# Fitting a minibinder to the active-site face of a thioredoxin

A tryptophan sits immediately before the Cys-Gly-Pro-Cys motif of this thioredoxin from Mollicutes, offering a broad aromatic ring at the protein's surface. Thioredoxins use the two cysteines of that motif to reduce disulfide bonds in other proteins. The starting design against this face was a helical minibinder of 92 residues. Every structure described here is a model, and every verdict on binding was computed from a predicted interface rather than measured.

Target sequence: MVKKITEQEFENERIGTILVDFYADWCGPCKMVSPIVDELSEDNNDIAFRKVNVDEEANLAIRYNVRSIPTLILFKEGKEVDRVVGFAPKQKLQSWLDSHK

Starting binder sequence: HNYFFYFSISLKFRTLKKLYKTLKKLDKKSKSYKLLKKFFIKLIKKFIKLVFKKEKNSKNYKKMEKKFYKLIKKSKDADELQEAVKIIYKIA

This is the structural model for those sequences.
């Protein structure tokens, strides 16, 4: 299961490659993406996988200009390097992650 | 306060817009279409509730809110639903 984090936890972890899944409980497509992200976390041990509930952590979502959900943001060494907005199947997300390795 | 409210309104509106675009691309008979349409309608209802939350004591608010729920209930067309979403957003 992908760990849910707060803004403070996110700010305290700035080393390495981190994928953050921005979601909310009311978001149907987020529920379709969640099991895909769980699978990716098992297949990509070199990446830290985290999730952020935008209703609980609105300031973080605003800071990174999250305009719709789901939104997956890839961070390297604390800096955003790319993002995927909306639902995407596992193959597309895996290829996307591979392009940043 | 008002900042977080409008953030939530905008986020739901843009999420609905993205979901509508996805529905337009899917085969209407597919399992994916049927599931995403359920989510689309469910999210529209939450959007209505959020938009009219500030005006809950208004007689006009209650009438408008009921009219939108009736429209959503009887509409079977994603295009009609998205036009309703646009109108609701303008009220916010």
């Amino acid at each position: 299961m992908v760990k849910k984090i707060t803004e403070q936890e996110f700010e305290n972890e700035r080393i390495g490659t981190i994928l953050v899944d921005f979601y909310a409980d009311w978001c149907g497509p987020c529920k379709m993406v969640s099991p895909i992200v769980d699978e990716l976390s098992e297949d990509n041990n070199d990446i830290a996988f985290r999730k952020v509930n935008v209703d609980e952590e609105a300031n973080l979502a605003i800071r990174y200009n999250v305009r719709s959900i789901p939104t997956l943001i890839l961070f390297k060494e604390g800096k955003e390097v790319d993002r995927v907005v909306g639902f995407a199947p596992k193959q597309k997300l895996q290829s996307w992650l591979d392009s940043h390795k | 306060h008002n900042y977080f409210f409008y953030f939530s309104i905008s986020l739901k509106f843009r999420t609905l817009k993205k979901l509508y675009k996805t529905l337009k691309k899917l085969d209407k008979k597919s399992k994916s279409y049927k599931l995403l349409k359920k989510f689309f309608i469910k999210l529209i209802k939450k959007f209505i509730k959020l938009v009219f939350k500030k005006e809950k004591n208004s007689k006009n608010y209650k009438k408008m809110e009921k009219k939108f729920y009736k429209l959503i209930k009887k509409s079977k067309d994603a295009d009609e639903l998205q036009e309703a979403v646009k109108i609701i957003y303008k009220i916010a």

In the starting model, the binder's first helix ran across the site. Its Y3, F4 and F7 lay against the target helix bearing A58, N59 and I62. Binder L11 sat among target W26, V54 and the loop from R67 to I69, while binder T15 touched W26 and hydrogen-bonded to the backbone of I69. The binder's second helix met target M32 through L35, L36 and F39, and target W26 through L43 and K46.

Each variant was built on the running best and compared with it.

## 1. K42S

K42S ranked better than the starting design. This position on the binder's second helix made no lasting contact with the target as either lysine or serine, so the contacts did not explain the gain. The variant became the running best, and S42 was carried forward.

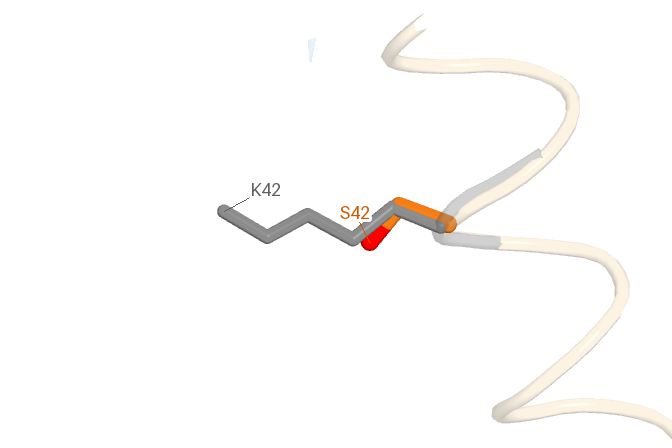
K42S, with no target residue near enough to draw; in the close-ups, the old side chain is gray, the new one orange and target residues blue. Here and below, any dashes link polar atoms that lie close in one sampled model; a bond that most other predictions lack is treated as absent in the text.

## 2. F39M + L43W

F39M + L43W was predicted to diminish binding. On the binder's second helix, F39 had covered target G28, P29 and M32, and L43 had rested against target W26. The variant could not be placed reliably, leaving its new contacts unknown. A bulky tryptophan may have crowded W26, or a flexible methionine may have been a poor replacement for the flat ring. Neither substitution was kept.

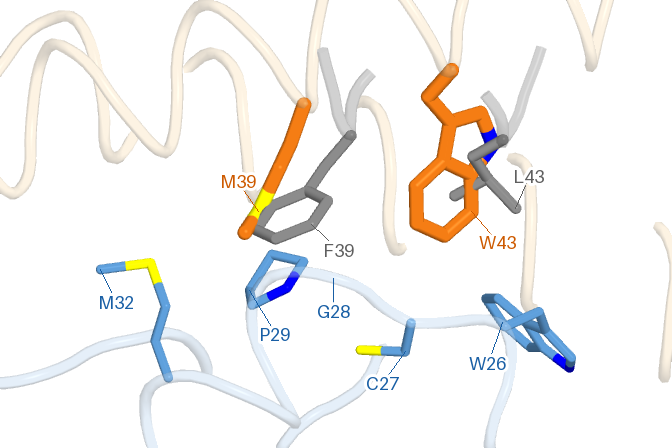
F39M + L43W beside target W26, C27, G28, P29 and M32.

## 3. Y3W + L36R

Y3W + L36R ranked far lower than the running best. Binder Y3 had leaned on target I62 at one end of the interface, and binder L36 on target M32 at the other. No dependable model of the new complex emerged. A larger ring beside I62 or a charge beside the nonpolar M32 could each have been at fault, and the pair was discarded.

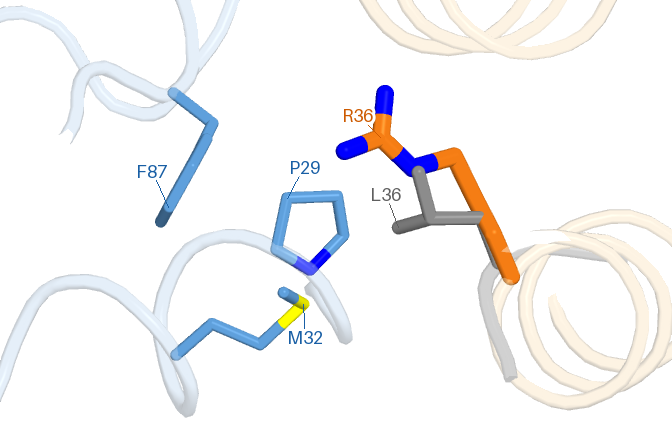
L36R, laid onto the earlier design's pose, with target P29, M32 and F87.

## 4. F39H

F39H was predicted to be neutral. The binder's phenylalanine had reached target G28, P29 and M32, whereas the smaller, more polar histidine retained only G28. Glycine leaves its backbone exposed, which a flat ring of either kind can cover. The lost contacts apparently mattered little, but with nothing gained, F39 stayed.

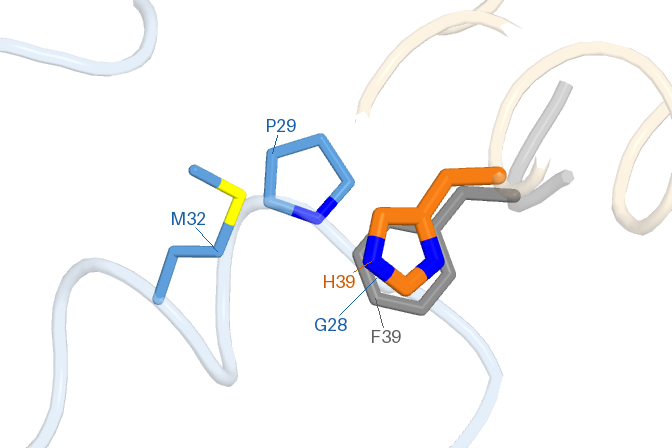
F39H near target G28, P29 and M32.

## 5. K12I

K12I was expected to be a much weaker binder. K12, on the binder's first helix, had lain against target W26. A lysine can stretch its methylene groups along an aromatic ring while keeping its charge near water, and isoleucine is shorter and branched. The variant's placement was too uncertain to show whether that difference mattered, and the running best kept its lysine.

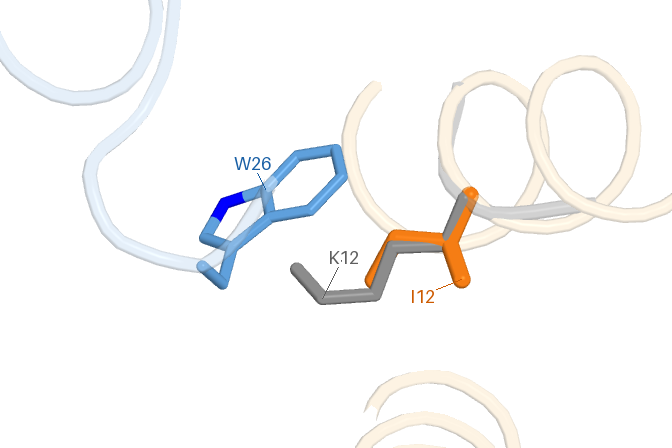
K12I, laid onto the earlier design's pose, next to target W26.

## 6. K12G + L35N

Binding was predicted to diminish sharply with K12G + L35N. Glycine removed the binder side chain that had met target W26, and asparagine put a polar group where L35 had met target M32. Both residues also favor helices less than those they replaced. Without a trustworthy pose, lost packing could not be distinguished from weakened helices, and neither substitution went forward.

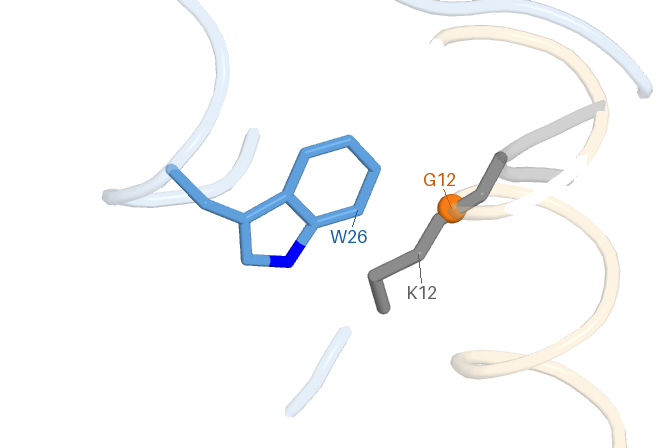
K12G next to target W26.

## 7. F4E + R14K + L19F

F4E + R14K + L19F ranked far worse. All three positions lay on the binder's first helix: F4 had touched target A58 and N59, R14 had sat against the like-charged target R67, and L19 had touched target P29. The variant exchanged a ring for an acid, kept a positive charge at 14 and added bulk at 19. Its pose was unresolved, no single substitution could be blamed, and all were dropped.

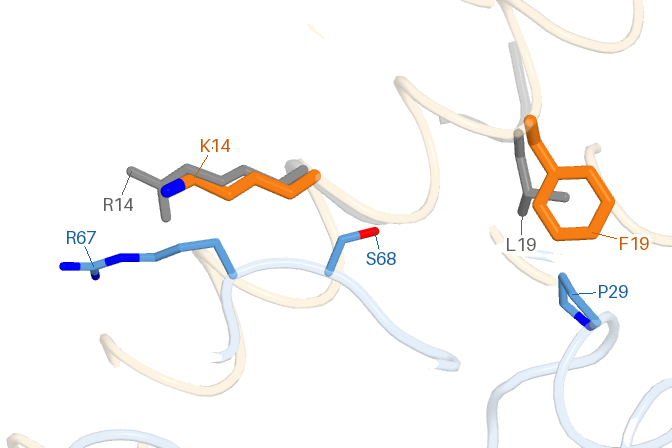
R14K + L19F with target P29, R67 and S68.

## 8. F7V + L35F

The pair F7V + L35F was predicted to be strongly deleterious. Binder F7 had spanned target A58 and I62, and binder L35 had contacted target M32. The modelling gave no reliable arrangement for the variant. Both replacements were hydrophobic, so shape was a plausible cause: valine may have left a gap, or phenylalanine may have fitted poorly by M32. The running best was unchanged.

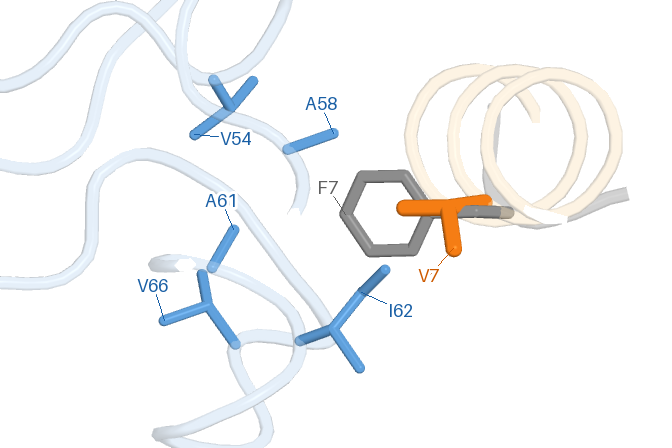
F7V facing target V54, A58, A61, I62 and V66.

## 9. L11D + F39Y

L11D + F39Y ranked much lower. Binder L11 had occupied the middle of the site, surrounded by target W26, V54, R67, S68 and I69, while binder F39 had covered target G28, P29 and M32. The new contacts could not be established. Burying an aspartate costs it its surrounding water, which made L11D the likelier culprit, although the tyrosine's added hydroxyl was not tested separately. Both were set aside.

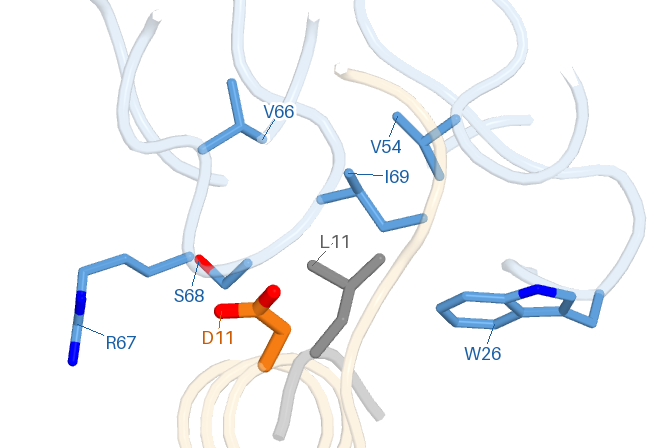
L11D, laid onto the earlier design's pose, among target W26, V54, V66, R67, S68 and I69.

## 10. K46Y

K46Y was expected to be a weaker binder. K46 had reached target W26 from the binder's second helix. Tyrosine can also lie against a tryptophan, but this variant yielded no convincing pose, so the cause of the loss remained unclear. K46 was retained.

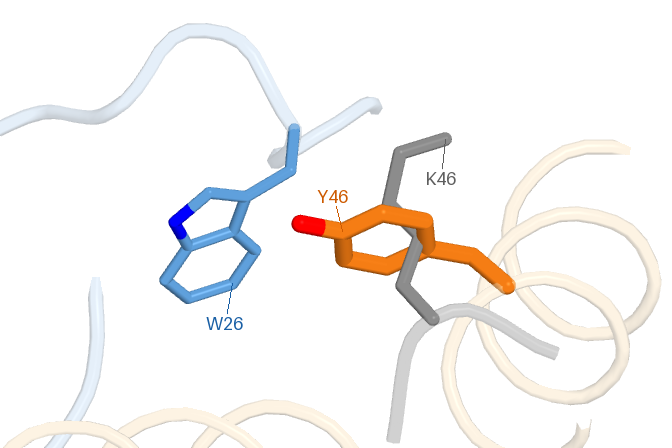
K46Y beside target W26.

## 11. S8R + R14N

S8R + R14N was predicted to boost binding greatly. Binder S8 had made no persistent contact, whereas the longer R8 hydrogen-bonded to the backbone of target D55. Binder R14 had pressed its positive charge close to target R67. The neutral N14 instead hydrogen-bonded to that residue's backbone and touched target S68.

Elsewhere, binder F4 gained target I62 and binder F7 gained target A61, while binder L35 and L36 lost touch with target M32. Relieved repulsion and new hydrogen bonds probably helped the first helix settle, though the credit could not be divided between the substitutions. Both entered the new running best.

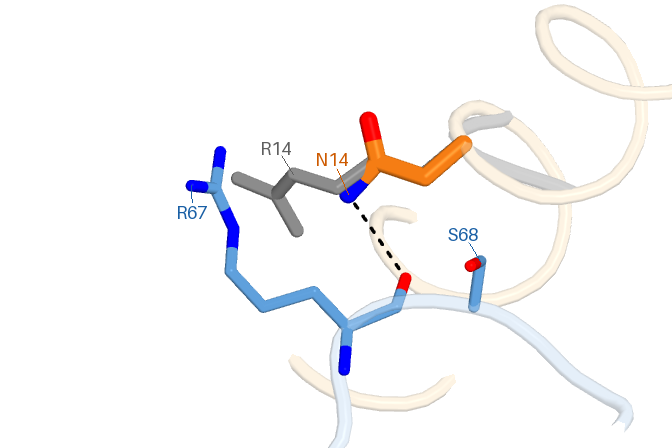
R14N with target R67 and S68.

## 12. K12I + L19A + K46Y

K12I + L19A + K46Y ranked about level with the running best. Binder I12 and Y46 both contacted target W26, as the lysines had, while A19 no longer reached target P29. Binder R8 traded its backbone hydrogen bond for a salt bridge with target D55, and binder L11 and K18 gained target V66 and G86, respectively.

K12I and K46Y had each ranked lower alone, yet here they were tolerated. Perhaps R8 and N14 had steadied the interface enough to accommodate them. Gains and losses may also have cancelled, and the variant was not adopted.

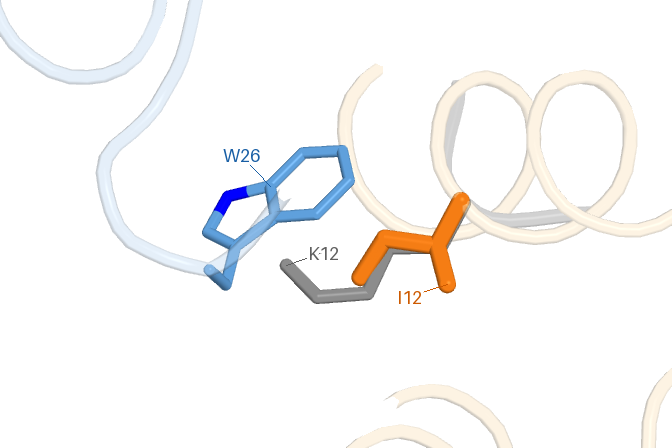
K12I against target W26.

## 13. K12I + L43M + K46Y

K12I + L43M + K46Y was expected to be a stronger binder. Binder I12 and Y46 again took over the lysines' contacts with target W26. Binder L43 had touched only W26, but the longer, unbranched M43 reached target C27 as well. Binder L11 gained target V66, and the contact with target S68 passed from binder N14 to K18.

A closer nonpolar fit around W26 may have helped. However, this variant differed from the previous one both in having M43 and in keeping L19, so methionine alone could not be credited. All three substitutions were carried into the running best.

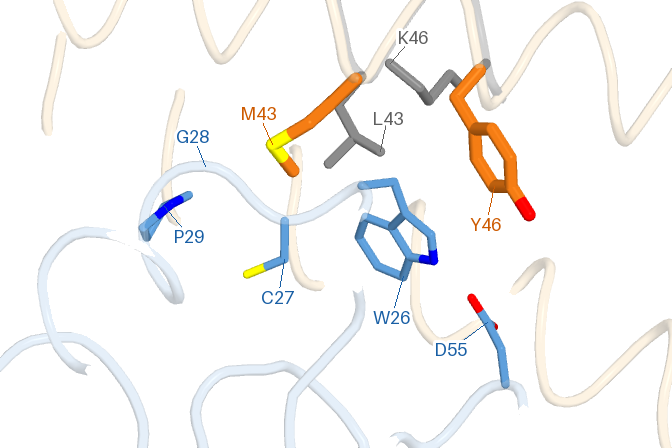
L43M + K46Y with target W26, C27, G28, P29 and D55.

## 14. L35K

L35K made no appreciable difference to the ranking. By this stage, binder L35 had no regular contact with the target, and the lysine only grazed target M32. The position appeared peripheral enough to accept a charge. L35 stayed.

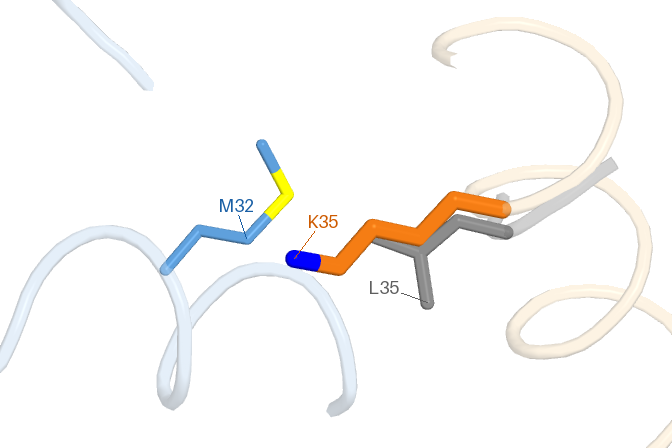
L35K near target M32.

## 15. L19R

L19R was predicted to be highly deleterious. The arginine still touched target P29, as the binder's leucine had, and binder M43 gained a contact with P29 too, so lost contacts did not explain the result. A bulky charged group may have been costly beside the nonpolar proline ring. That would fit the milder result with uncharged alanine, although L19A came with other changes. The leucine was kept.

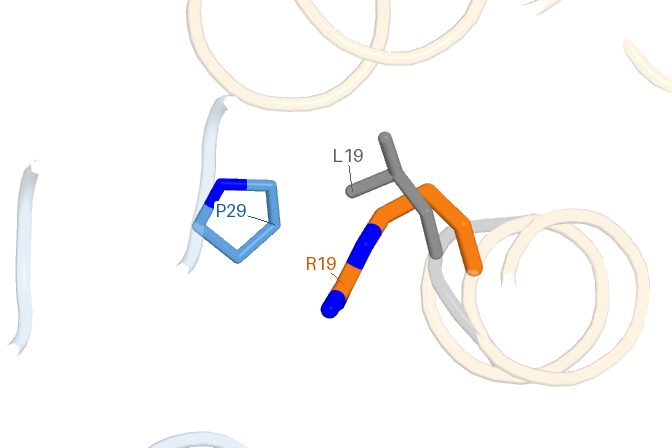
L19R against target P29.

## 16. F39H

F39H, now on the updated running best, ranked about the same. Binder F39 had contacted target G28 and M32, and histidine again held only G28. As before, reaching M32 from this position seemed dispensable, and F39 remained.

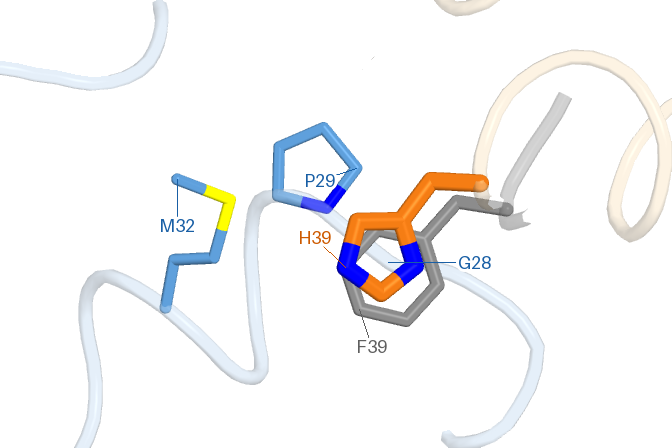
F39H with target G28, P29 and M32.

## What the target wants from a binder

The best design overall was variant 13, which carried S8R + K12I + R14N + K42S + L43M + K46Y. It ranked far higher than the start, and its interface was predicted with confidence.

Final binder sequence: HNYFFYFRISLIFNTLKKLYKTLKKLDKKSKSYKLLKKFFISMIKYFIKLVFKKEKNSKNYKKMEKKFYKLIKKSKDADELQEAVKIIYKIA

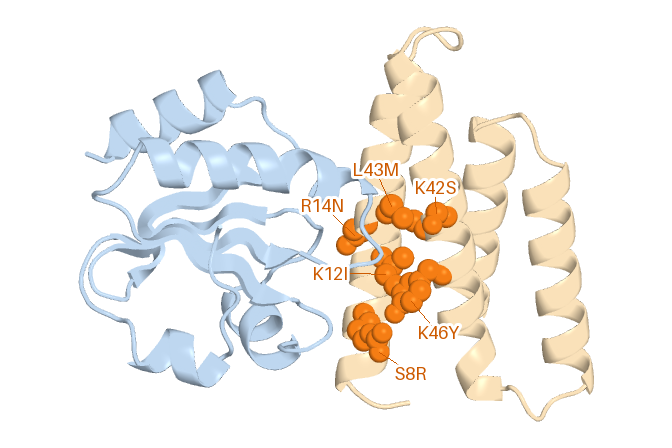
The whole final complex, with the target in pale blue, the binder in pale orange and the side chains that differ from the start as orange spheres.

The predictions favored a nonpolar center with well-matched polar edges. Binder L11 filled the hollow formed by target W26, V54 and V66 through I69, and binder T15 hydrogen-bonded to the I69 backbone. Binder I12, M43 and Y46 surrounded target W26, a set favored together once R8 and N14 were present. Aromatic binder residues at 3, 4 and 7 covered the target helix around A58 and I62, although none was tested alone.

At the edges, the largest predicted gain paired an arginine at binder position 8, which formed a salt bridge with target D55 in the final model, with a neutral hydrogen-bonding residue at 14 beside target R67. Binder positions 35 and 39 were more forgiving, accepting lysine and histidine, respectively.

The predictions argued most clearly against arginine at binder position 19, where leucine suited target P29. Less directly, they argued against an acid at 11, a small side chain at 7 and a positive charge at 14.